# Substitutions in a nanobody directed at a DUF1801 protein

The target was a DUF1801 domain-containing protein from Xanthocytophaga. Its site consisted of a helical face, where leucines lie among glutamates, together with neighbouring loops.

Target sequence: MTVLDYIYEQPKELQPILLTLRHLILDSSPQVQEHFDGVPFYTYHRLFCYLNITKTHVTLGMCQGRNLSNEQGILTGNGKQVKHIVVKSLQTIPTTGIREILQEALLVNELHEETKKRKKRQKHSQN

Starting nanobody: DVQLVESGGGLVQPGGSLRLSCAASESIPSSAFMAWYRQGPGEQRELVAVIIGSGRLHYADSVKGRFTISRDNAKNMVYLLMSNLRPEDTAVYYCNRYQGEPWGQGTQVTVSS

Modelled complex:
Amino acid sequence: MTVLDYIYEQPKELQPILLTLRHLILDSSPQVQEHFDGVPFYTYHRLFCYLNITKTHVTLGMCQGRNLSNEQGILTGNGKQVKHIVVKSLQTIPTTGIREILQEALLVNELHEETKKRKKRQKHSQN
Amino acid sequence: DVQLVESGGGLVQPGGSLRLSCAASESIPSSAFMAWYRQGPGEQRELVAVIIGSGRLHYADSVKGRFTISRDNAKNMVYLLMSNLRPEDTAVYYCNRYQGEPWGQGTQVTVSS
Repeated sequence: MTVLDYIYEQPKELQPILLTLRHLILDSSPQVQEHFDGVPFYTYHRLFCYLNITKTHVTLGMCQGRNLSNEQGILTGNGKQVKHIVVKSLQTIPTTGIREILQEALLVNELHEETKKRKKRQKHSQN
Repeated sequence: DVQLVESGGGLVQPGGSLRLSCAASESIPSSAFMAWYRQGPGEQRELVAVIIGSGRLHYADSVKGRFTISRDNAKNMVYLLMSNLRPEDTAVYYCNRYQGEPWGQGTQVTVSS
């Protein structure tokens, strides 16, 4: 099942929201990879974000949400890592805020990857 | 269209300090994510520090606690204050918007005893 197949199986009123959020996620970087396992989820070096729904709204889950600023005030949730953005209609999508949050999440994942790369180099040079 | 010019590099002993500067040819939007990268001999360019639109700072673990990124939007400047420098910090340092292009010439930092 593709992410698009999944989206077109959802309630018709949520489909435009899911498509718009999918576009914003994929547009954030050409290196973002799309996957499906129960829900659409995305990776950039590691888990990046995912899309989920309720009966009435769409949730964009940010997998490193604890490490993100919330200057726009749109990230919610009390989880240790994951924060989410609730989107109830196409007209209320906070597009600029979502783009900024996606950009910050990319750099958080990239800095984690650089830490991994440096540990490998240090281990290699010390053998 | 914004051109970024790095300066302030040099030769320094281990434990020393340097302040790198990045001059922009015109105003940098306050919302822009500004970053320092570095590239050591034979290595790929790597992200070192980022200041995001809100002013929040992010650092690579290898420099956390030793490097400080800042910006002065009134002067169109971005800075990297480096302290307690180590030989592994030897690299050409570049300033750019996060994931931006093109790259400037950078400024060489050499840490050697």

Residues are numbered sequentially along each chain, not by an antibody scheme. All structures and outcomes were computed, and none was measured in a laboratory.

At the start, binder F33, V50, H58 and Y98 gathered around target L107, while framework E46 formed salt bridges with target R118 and R121. Each round made substitutions in the best design so far and was judged against it.

## Round 1

Changing F to W at position 33, G to R at 53, R to L at 56 and Y to F at 59 greatly reduced predicted binding. In CDR1, F33 had rested on target Q103, E104 and L107, and in CDR2, R56 had hydrogen-bonded to the backbone of target L68. The variant could not be placed reliably, and no single cause could be identified.

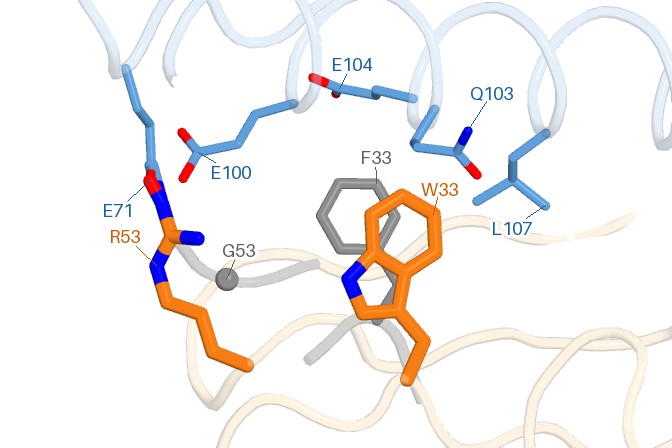
F to W at 33 and G to R at 53 near target E71, E100, Q103, E104 and L107, with old side chains gray, new ones orange and target residues blue. In every panel, a dashed line is a polar contact in that particular model; the text counts only contacts that most of the models share.

## Round 2

G to H at position 53 and Y to Q at 98 were modelled together and appeared to impair binding severely. G53 had no stable contact, but Y98 in CDR3 had lain against target L106 and L107, hydrogen-bonding to their backbone and to E110. No dependable pose emerged, perhaps because glutamine cannot supply a ring's packing surface.

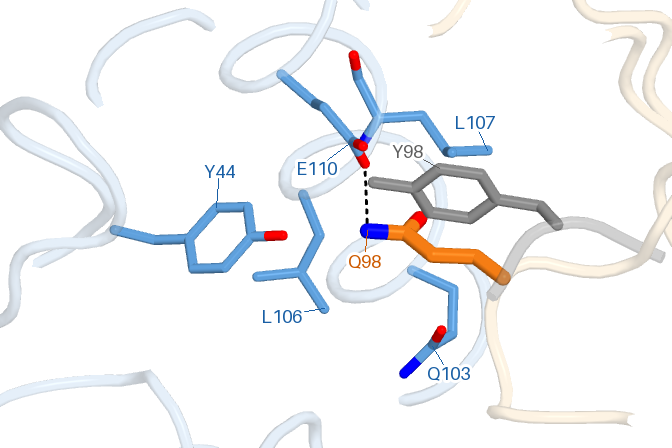
Y to Q at 98 near target L106, L107 and E110.

## Round 3

With F to Q at position 33 and Y to T at 98, the binder was predicted to fall far short of the starting design. Both aromatic rings had touched target L107, and the smaller, polar replacements may have covered it poorly. The variant's position on the target was uncertain.

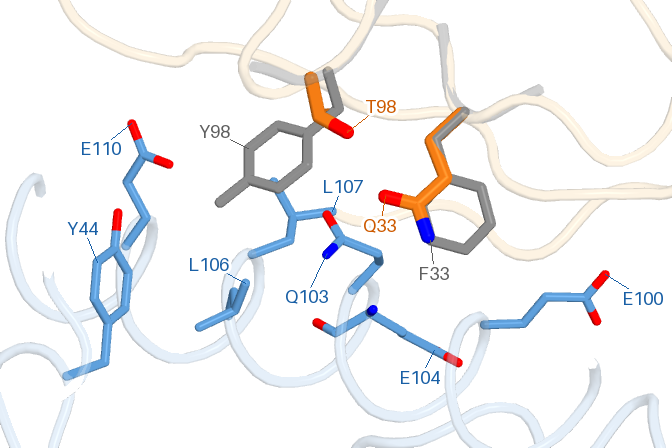
F to Q at 33 and Y to T at 98 near target Q103, E104, L107 and E110.

## Round 4

Under F to Y at position 33 and G to P at 53, predicted binding was impaired. Binder Y33 hydrogen-bonded to the backbone of target E100 and still met Q103 and L107, but no longer E104. Proline, like glycine, made no lasting contact, though it may have constrained CDR2. An added hydrogen bond did not guarantee a gain.

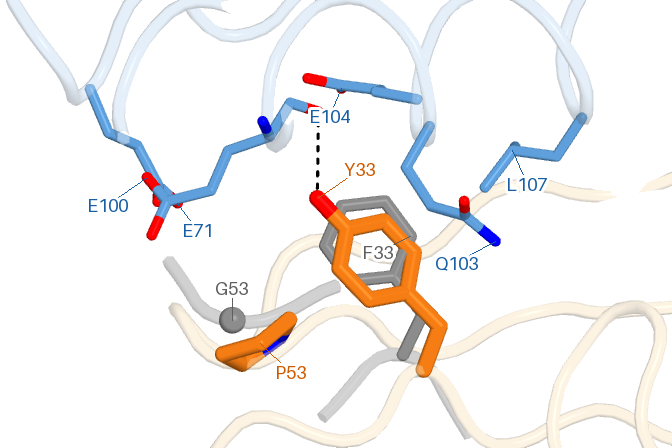
F to Y at 33 and G to P at 53 near target E100, Q103, E104 and L107.

## Round 5

When S to G at position 31, F to L at 33, R to K at 56 and Y to I at 59 were applied, binding was expected to weaken sharply. Binder S31 and Y59 had made little contact, so suspicion fell on losing the F33 ring and the R56 guanidinium group. There was no trustworthy pose to confirm this.

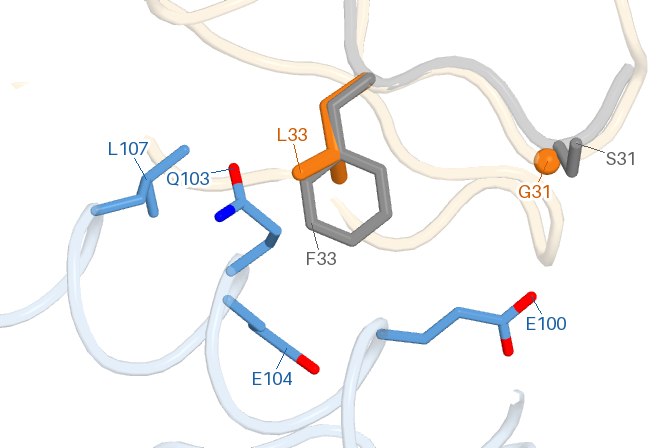
F to L at 33 and S to G at 31 near target Q103, E104 and L107.

## Round 6

For F to W at position 33 alone, the computed change in binding was a decrease. Tryptophan met the same target residues, Q103, E104 and L107. However, binder E46 lost packing against target E114 and R118, as did binder Y98 against target L106, suggesting that the larger ring shifted this design on the helix.

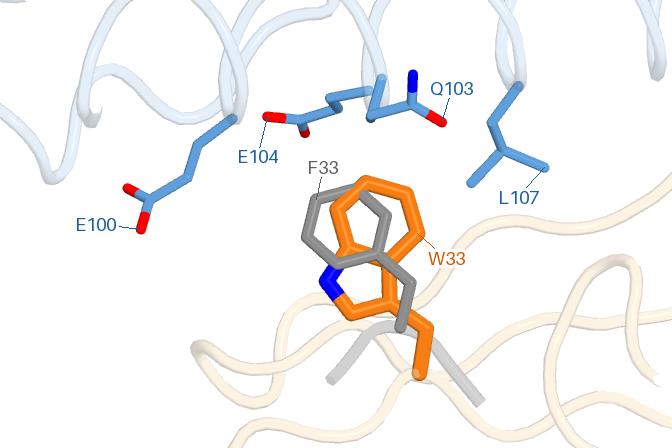
F to W at 33 near target Q103, E104 and L107.

## Round 7

Changing G to N at position 53 and S to R at 54 reduced predicted binding. Binder N53 only grazed target E71 and E100. Arginine lay against target E71, as serine had, without forming a salt bridge, and binder F33 lost its packing on target E104. The extra bulk in CDR2 apparently brought little in return.

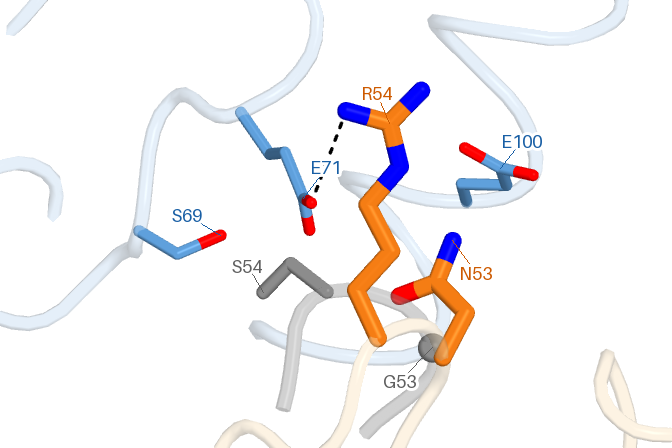
S to R at 54 and G to N at 53 near target S69, E71 and E100.

## Round 8

Modelling F to R at position 33 with Y to D at 98 indicated severely impaired binding. Two rings bordering target L107 became charged groups, and no reliable complex was obtained. Charges are costly to bury against leucine, and aspartate might also have repelled target E110.

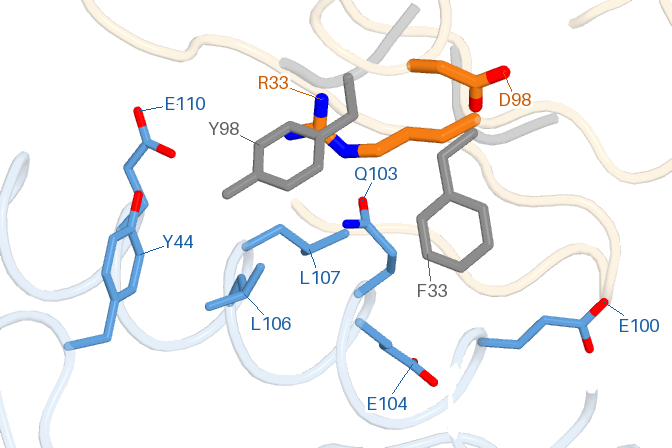
Y to D at 98 and F to R at 33, laid onto the earlier pose, near target E104, L107 and E110.

## Round 9

A binder with S to N at position 31, F to W at 33, S to D at 54 and Q to N at 99 performed far worse in prediction than the starting design. Its pose was unresolved. Aspartate may have been repelled by target E71, which binder S54 had touched, and asparagine may have been too short to keep glutamine's hydrogen bond to target Y44.

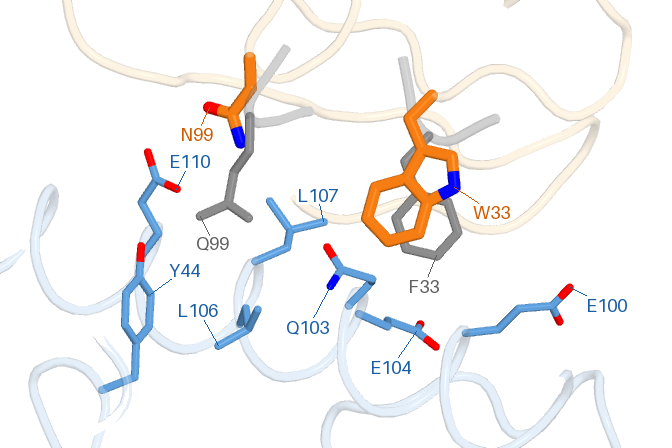
F to W at 33 and Q to N at 99 near target Y44, Q103, E104 and L107.

## Round 10

Under I to T at position 52, R to G at 56, H to Y at 58 and G to K at 100, predicted binding was improved. Binder Y58 kept histidine's hydrogen bond to target E104 and its packing on E104 and L107. The longer side chain also reached target V108 and hydrogen-bonded to the backbone of S69. Binder G56 gave up arginine's bond to target L68, threonine lay on target E104 as isoleucine had, and binder position 100 still made no stable contact.

Nearby, the backbones of binder G53 and S54 gained hydrogen bonds to target E100, and binder F33 traded target L107 for E100. CDR2 seemed to have settled differently, though no one substitution could be credited. All four were carried forward, replacing the starting design.

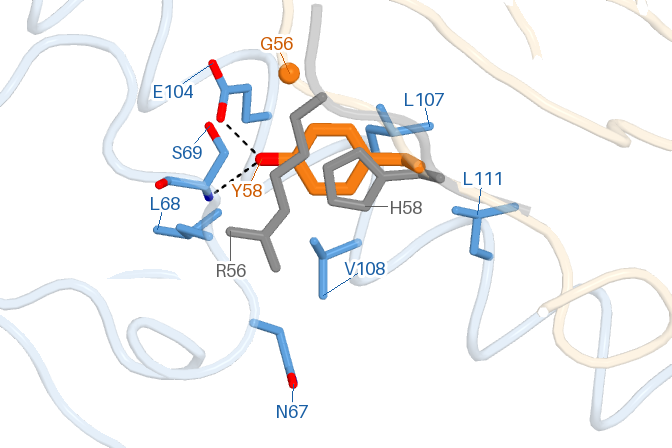
H to Y at 58 and R to G at 56 near target L68, S69, E104, L107 and V108.

## Round 11

When F to W at position 33 was applied to this new background, binding was expected to weaken greatly. The ring kept target Q103 and E104 but lost E100. Despite some new contacts elsewhere, both CDR2 backbone bonds to target E100 disappeared, as did the packing of binder T52 on target E104. Here tryptophan seemed to unseat the neighbouring loop.

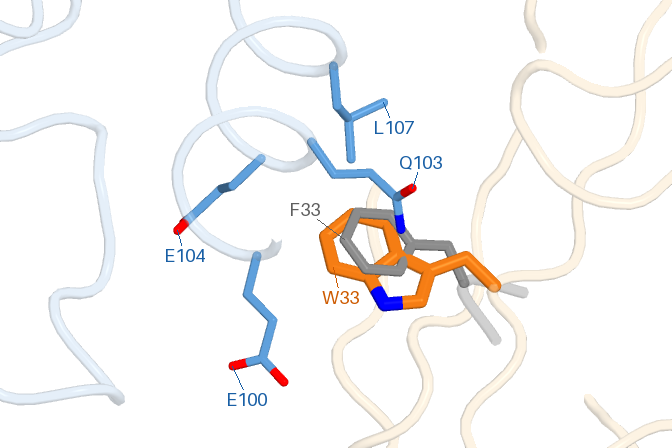
F to W at 33 near target E100, Q103 and E104.

## Round 12

For G to D at position 53, S to V at 54, Y to L at 59 and Y to I at 98, the computed change in binding was a large decrease. No credible pose was found. Aspartate placed a negative charge where the backbone had bonded to target E100, and valine and isoleucine lacked the hydroxyls that had bonded to target E100 and E110. Any of these could have contributed.

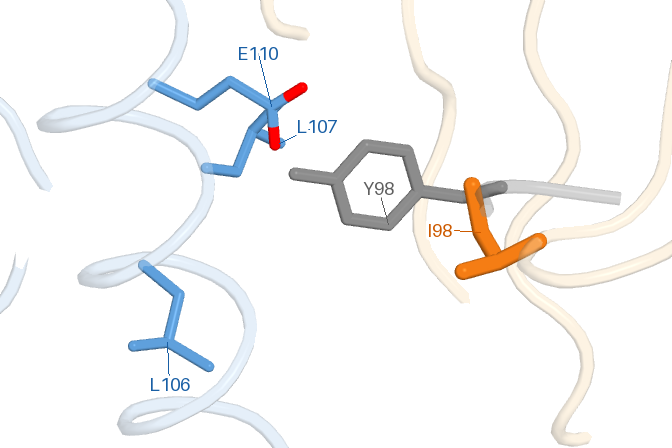
Y to I at 98, laid onto the earlier pose, near target L106, L107 and E110.

## Round 13

Changing V to D at position 50 and T to N at 52 sharply reduced predicted binding. These CDR2 residues had rested on target L107 and E104, respectively. The variant could not be positioned with confidence, but a carboxylate would probably suit a leucine flanked by glutamates much less well than valine did.

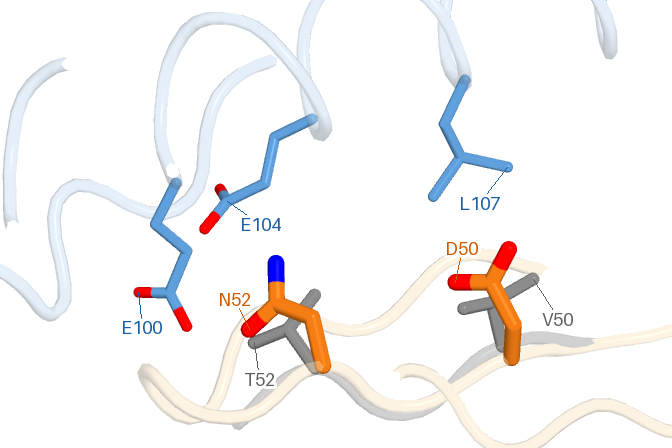
V to D at 50 and T to N at 52, laid onto the earlier pose, near target E100, E104 and L107.

## Round 14

G to R at position 56 and Y to H at 58, both reversions, were modelled and appeared to impair binding. Arginine formed a salt bridge with target E104, but histidine lacked tyrosine's contacts with target S69 and V108, and binder G53 and S54 lost their bonds to target E100. The G56 and Y58 pair therefore seemed to matter in round 10, since binder T52 and K100 did not sustain that network without it.

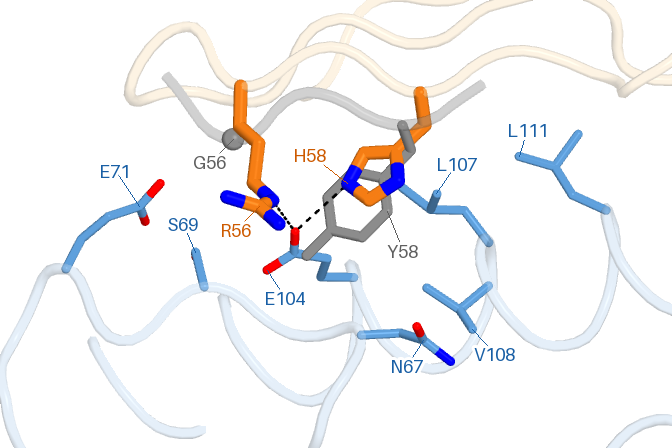
Y to H at 58 and G to R at 56 near target S69, E104, L107 and V108.

## Round 15

With Q to R at position 99, the binder was predicted to outperform the best design so far. In CDR3, glutamine had been hydrogen-bonding to target E110, whereas arginine bonded to target Y44. That exchange alone did not explain the gain, although a positive charge plausibly suited this acidic surface. R99 was retained.

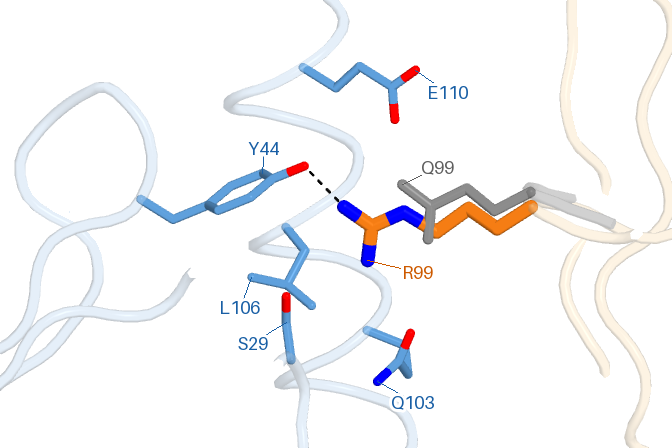
Q to R at 99 near target Y44, L106 and E110.

## Round 16

Under A to T at position 32 and F to W at 33, predicted binding was improved. Tryptophan preserved the packing on target E100, Q103 and E104 and added a hydrogen bond to E100, which its indole NH can donate and a phenyl ring cannot. Binder T52 gained a hydrogen bond to target E104, and binder S54 reached target Q72.

Neither residue at position 32 made a lasting contact. Yet this variant differed from that of round 11 only by T32 and R99, so one or both presumably helped accommodate the larger ring. T32 and W33 were carried forward.

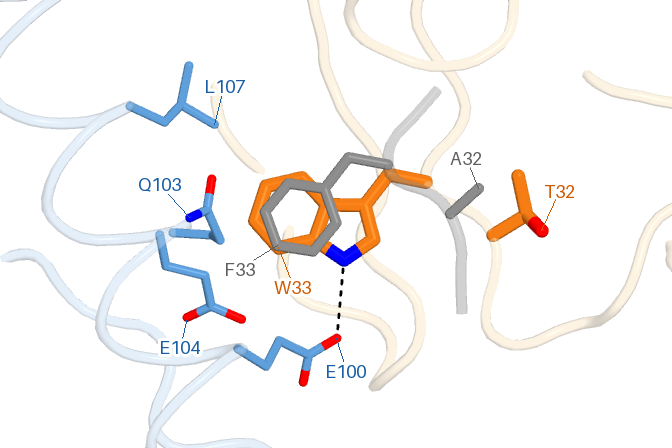
F to W at 33 and A to T at 32 near target E100, Q103 and E104.

## Round 17

When V to I at position 50, Y to W at 59, Y to R at 98 and R to K at 99 were applied, binding was expected to weaken severely. Binder V50 and Y98 had covered target L107, and binder R99 by now formed a salt bridge with target E110. Disturbing these contacts was a plausible cause, but the new pose was too uncertain to tell.

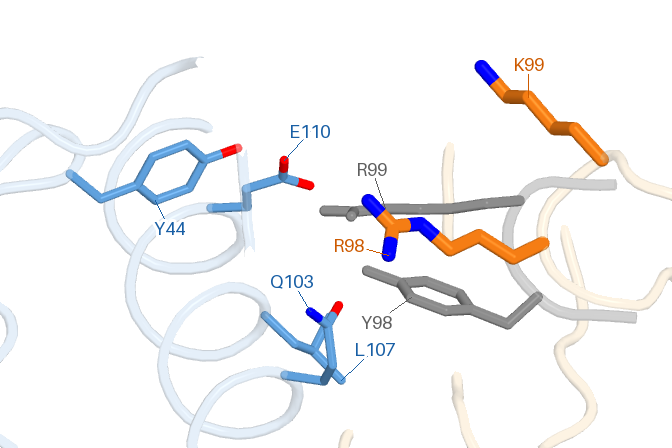
Y to R at 98 and R to K at 99, laid onto the earlier pose, near target Y44, L107 and E110.

## Round 18

For G to R at position 56 and R to Q at 99, the computed change in binding was a steep decrease. Glutamine bonded to target Y44 in place of the salt bridge to E110, while arginine pressed on target S69, which glycine had only brushed. Binder W33 lost its contacts with target E100, and binder T52 its hydrogen bond to target E104, so the disturbance extended beyond the substituted positions.

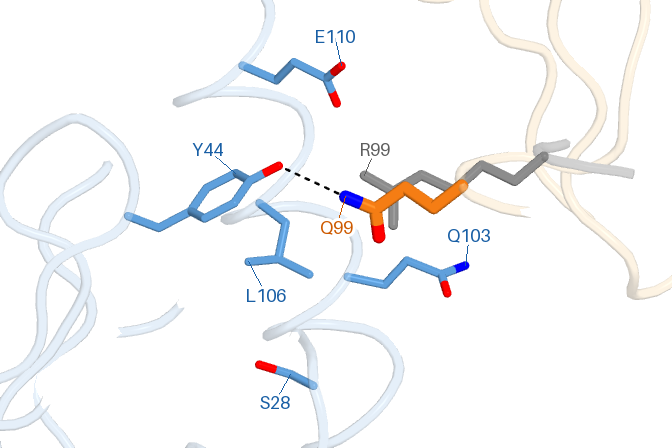
R to Q at 99 near target Y44, L106 and E110.

## Round 19

Changing T to A at position 32, W to H at 33, S to G at 54 and G to D at 55 greatly reduced predicted binding. The indole and hydroxyl that had bonded to target E100 were removed, and an acid was introduced near target E71. Both effects may have hurt, though no convincing pose was available to inspect.

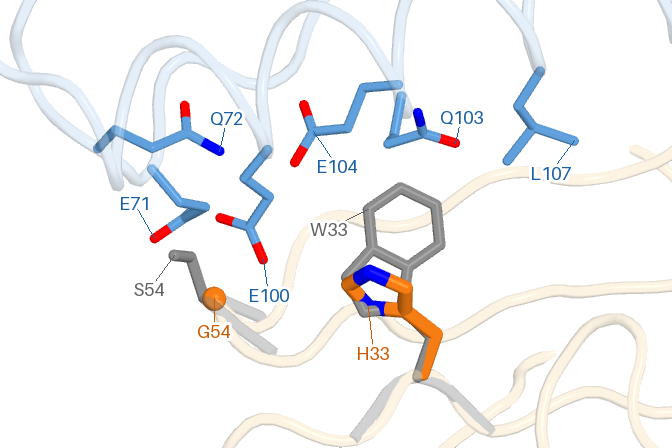
W to H at 33 and S to G at 54, laid onto the earlier pose, near target E71, Q72, E100 and E104.

## The resulting design and its lessons

The best design overall came from round 16 and was predicted to bind far better than the start. Its new residues were T32, W33, T52, G56, Y58, R99 and K100.

Final sequence: DVQLVESGGGLVQPGGSLRLSCAASESIPSSTWMAWYRQGPGEQRELVAVITGSGGLYYADSVKGRFTISRDNAKNMVYLLMSNLRPEDTAVYYCNRYRKEPWGQGTQVTVSS

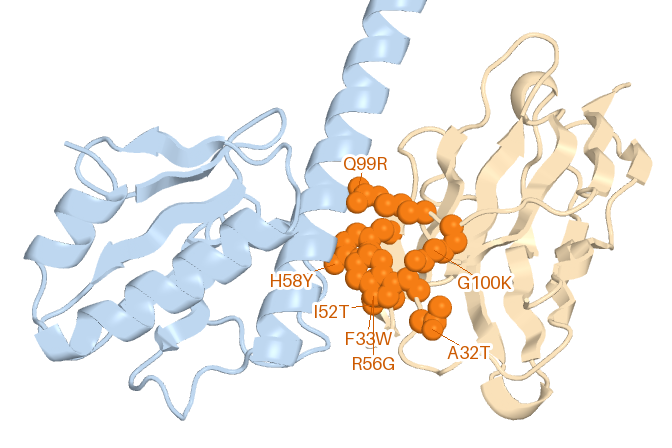
The whole final complex, with the target pale blue, the binder pale orange and side chains that differ from the start as orange spheres.

The predictions favored a binder that covered the target's leucines with nonpolar surface and offered hydrogen-bond donors or positive charge to the surrounding glutamates. Binder V50, Y58 and Y98 enclosed target L107, and binder R99 paired with target E110. Target E100 accepted bonds from binder W33, S54 and the G53 backbone, and target E104 from the hydroxyls of binder T52 and Y58. Framework E46, L47 and D61 contacted target R118, L111 and T115, respectively, but were never varied.

The favored pattern was thus aromatic residues at binder positions 33, 58 and 98, valine at 50, small residues at 52 to 54 and at 56, and arginine at 99. The predictions disfavored variants that replaced Y98, enlarged G53 or put aspartate into CDR2, although those substitutions always came with others. Tryptophan at 33 was favored only alongside T32 and R99, showing that a side chain must be judged in the design that carries it.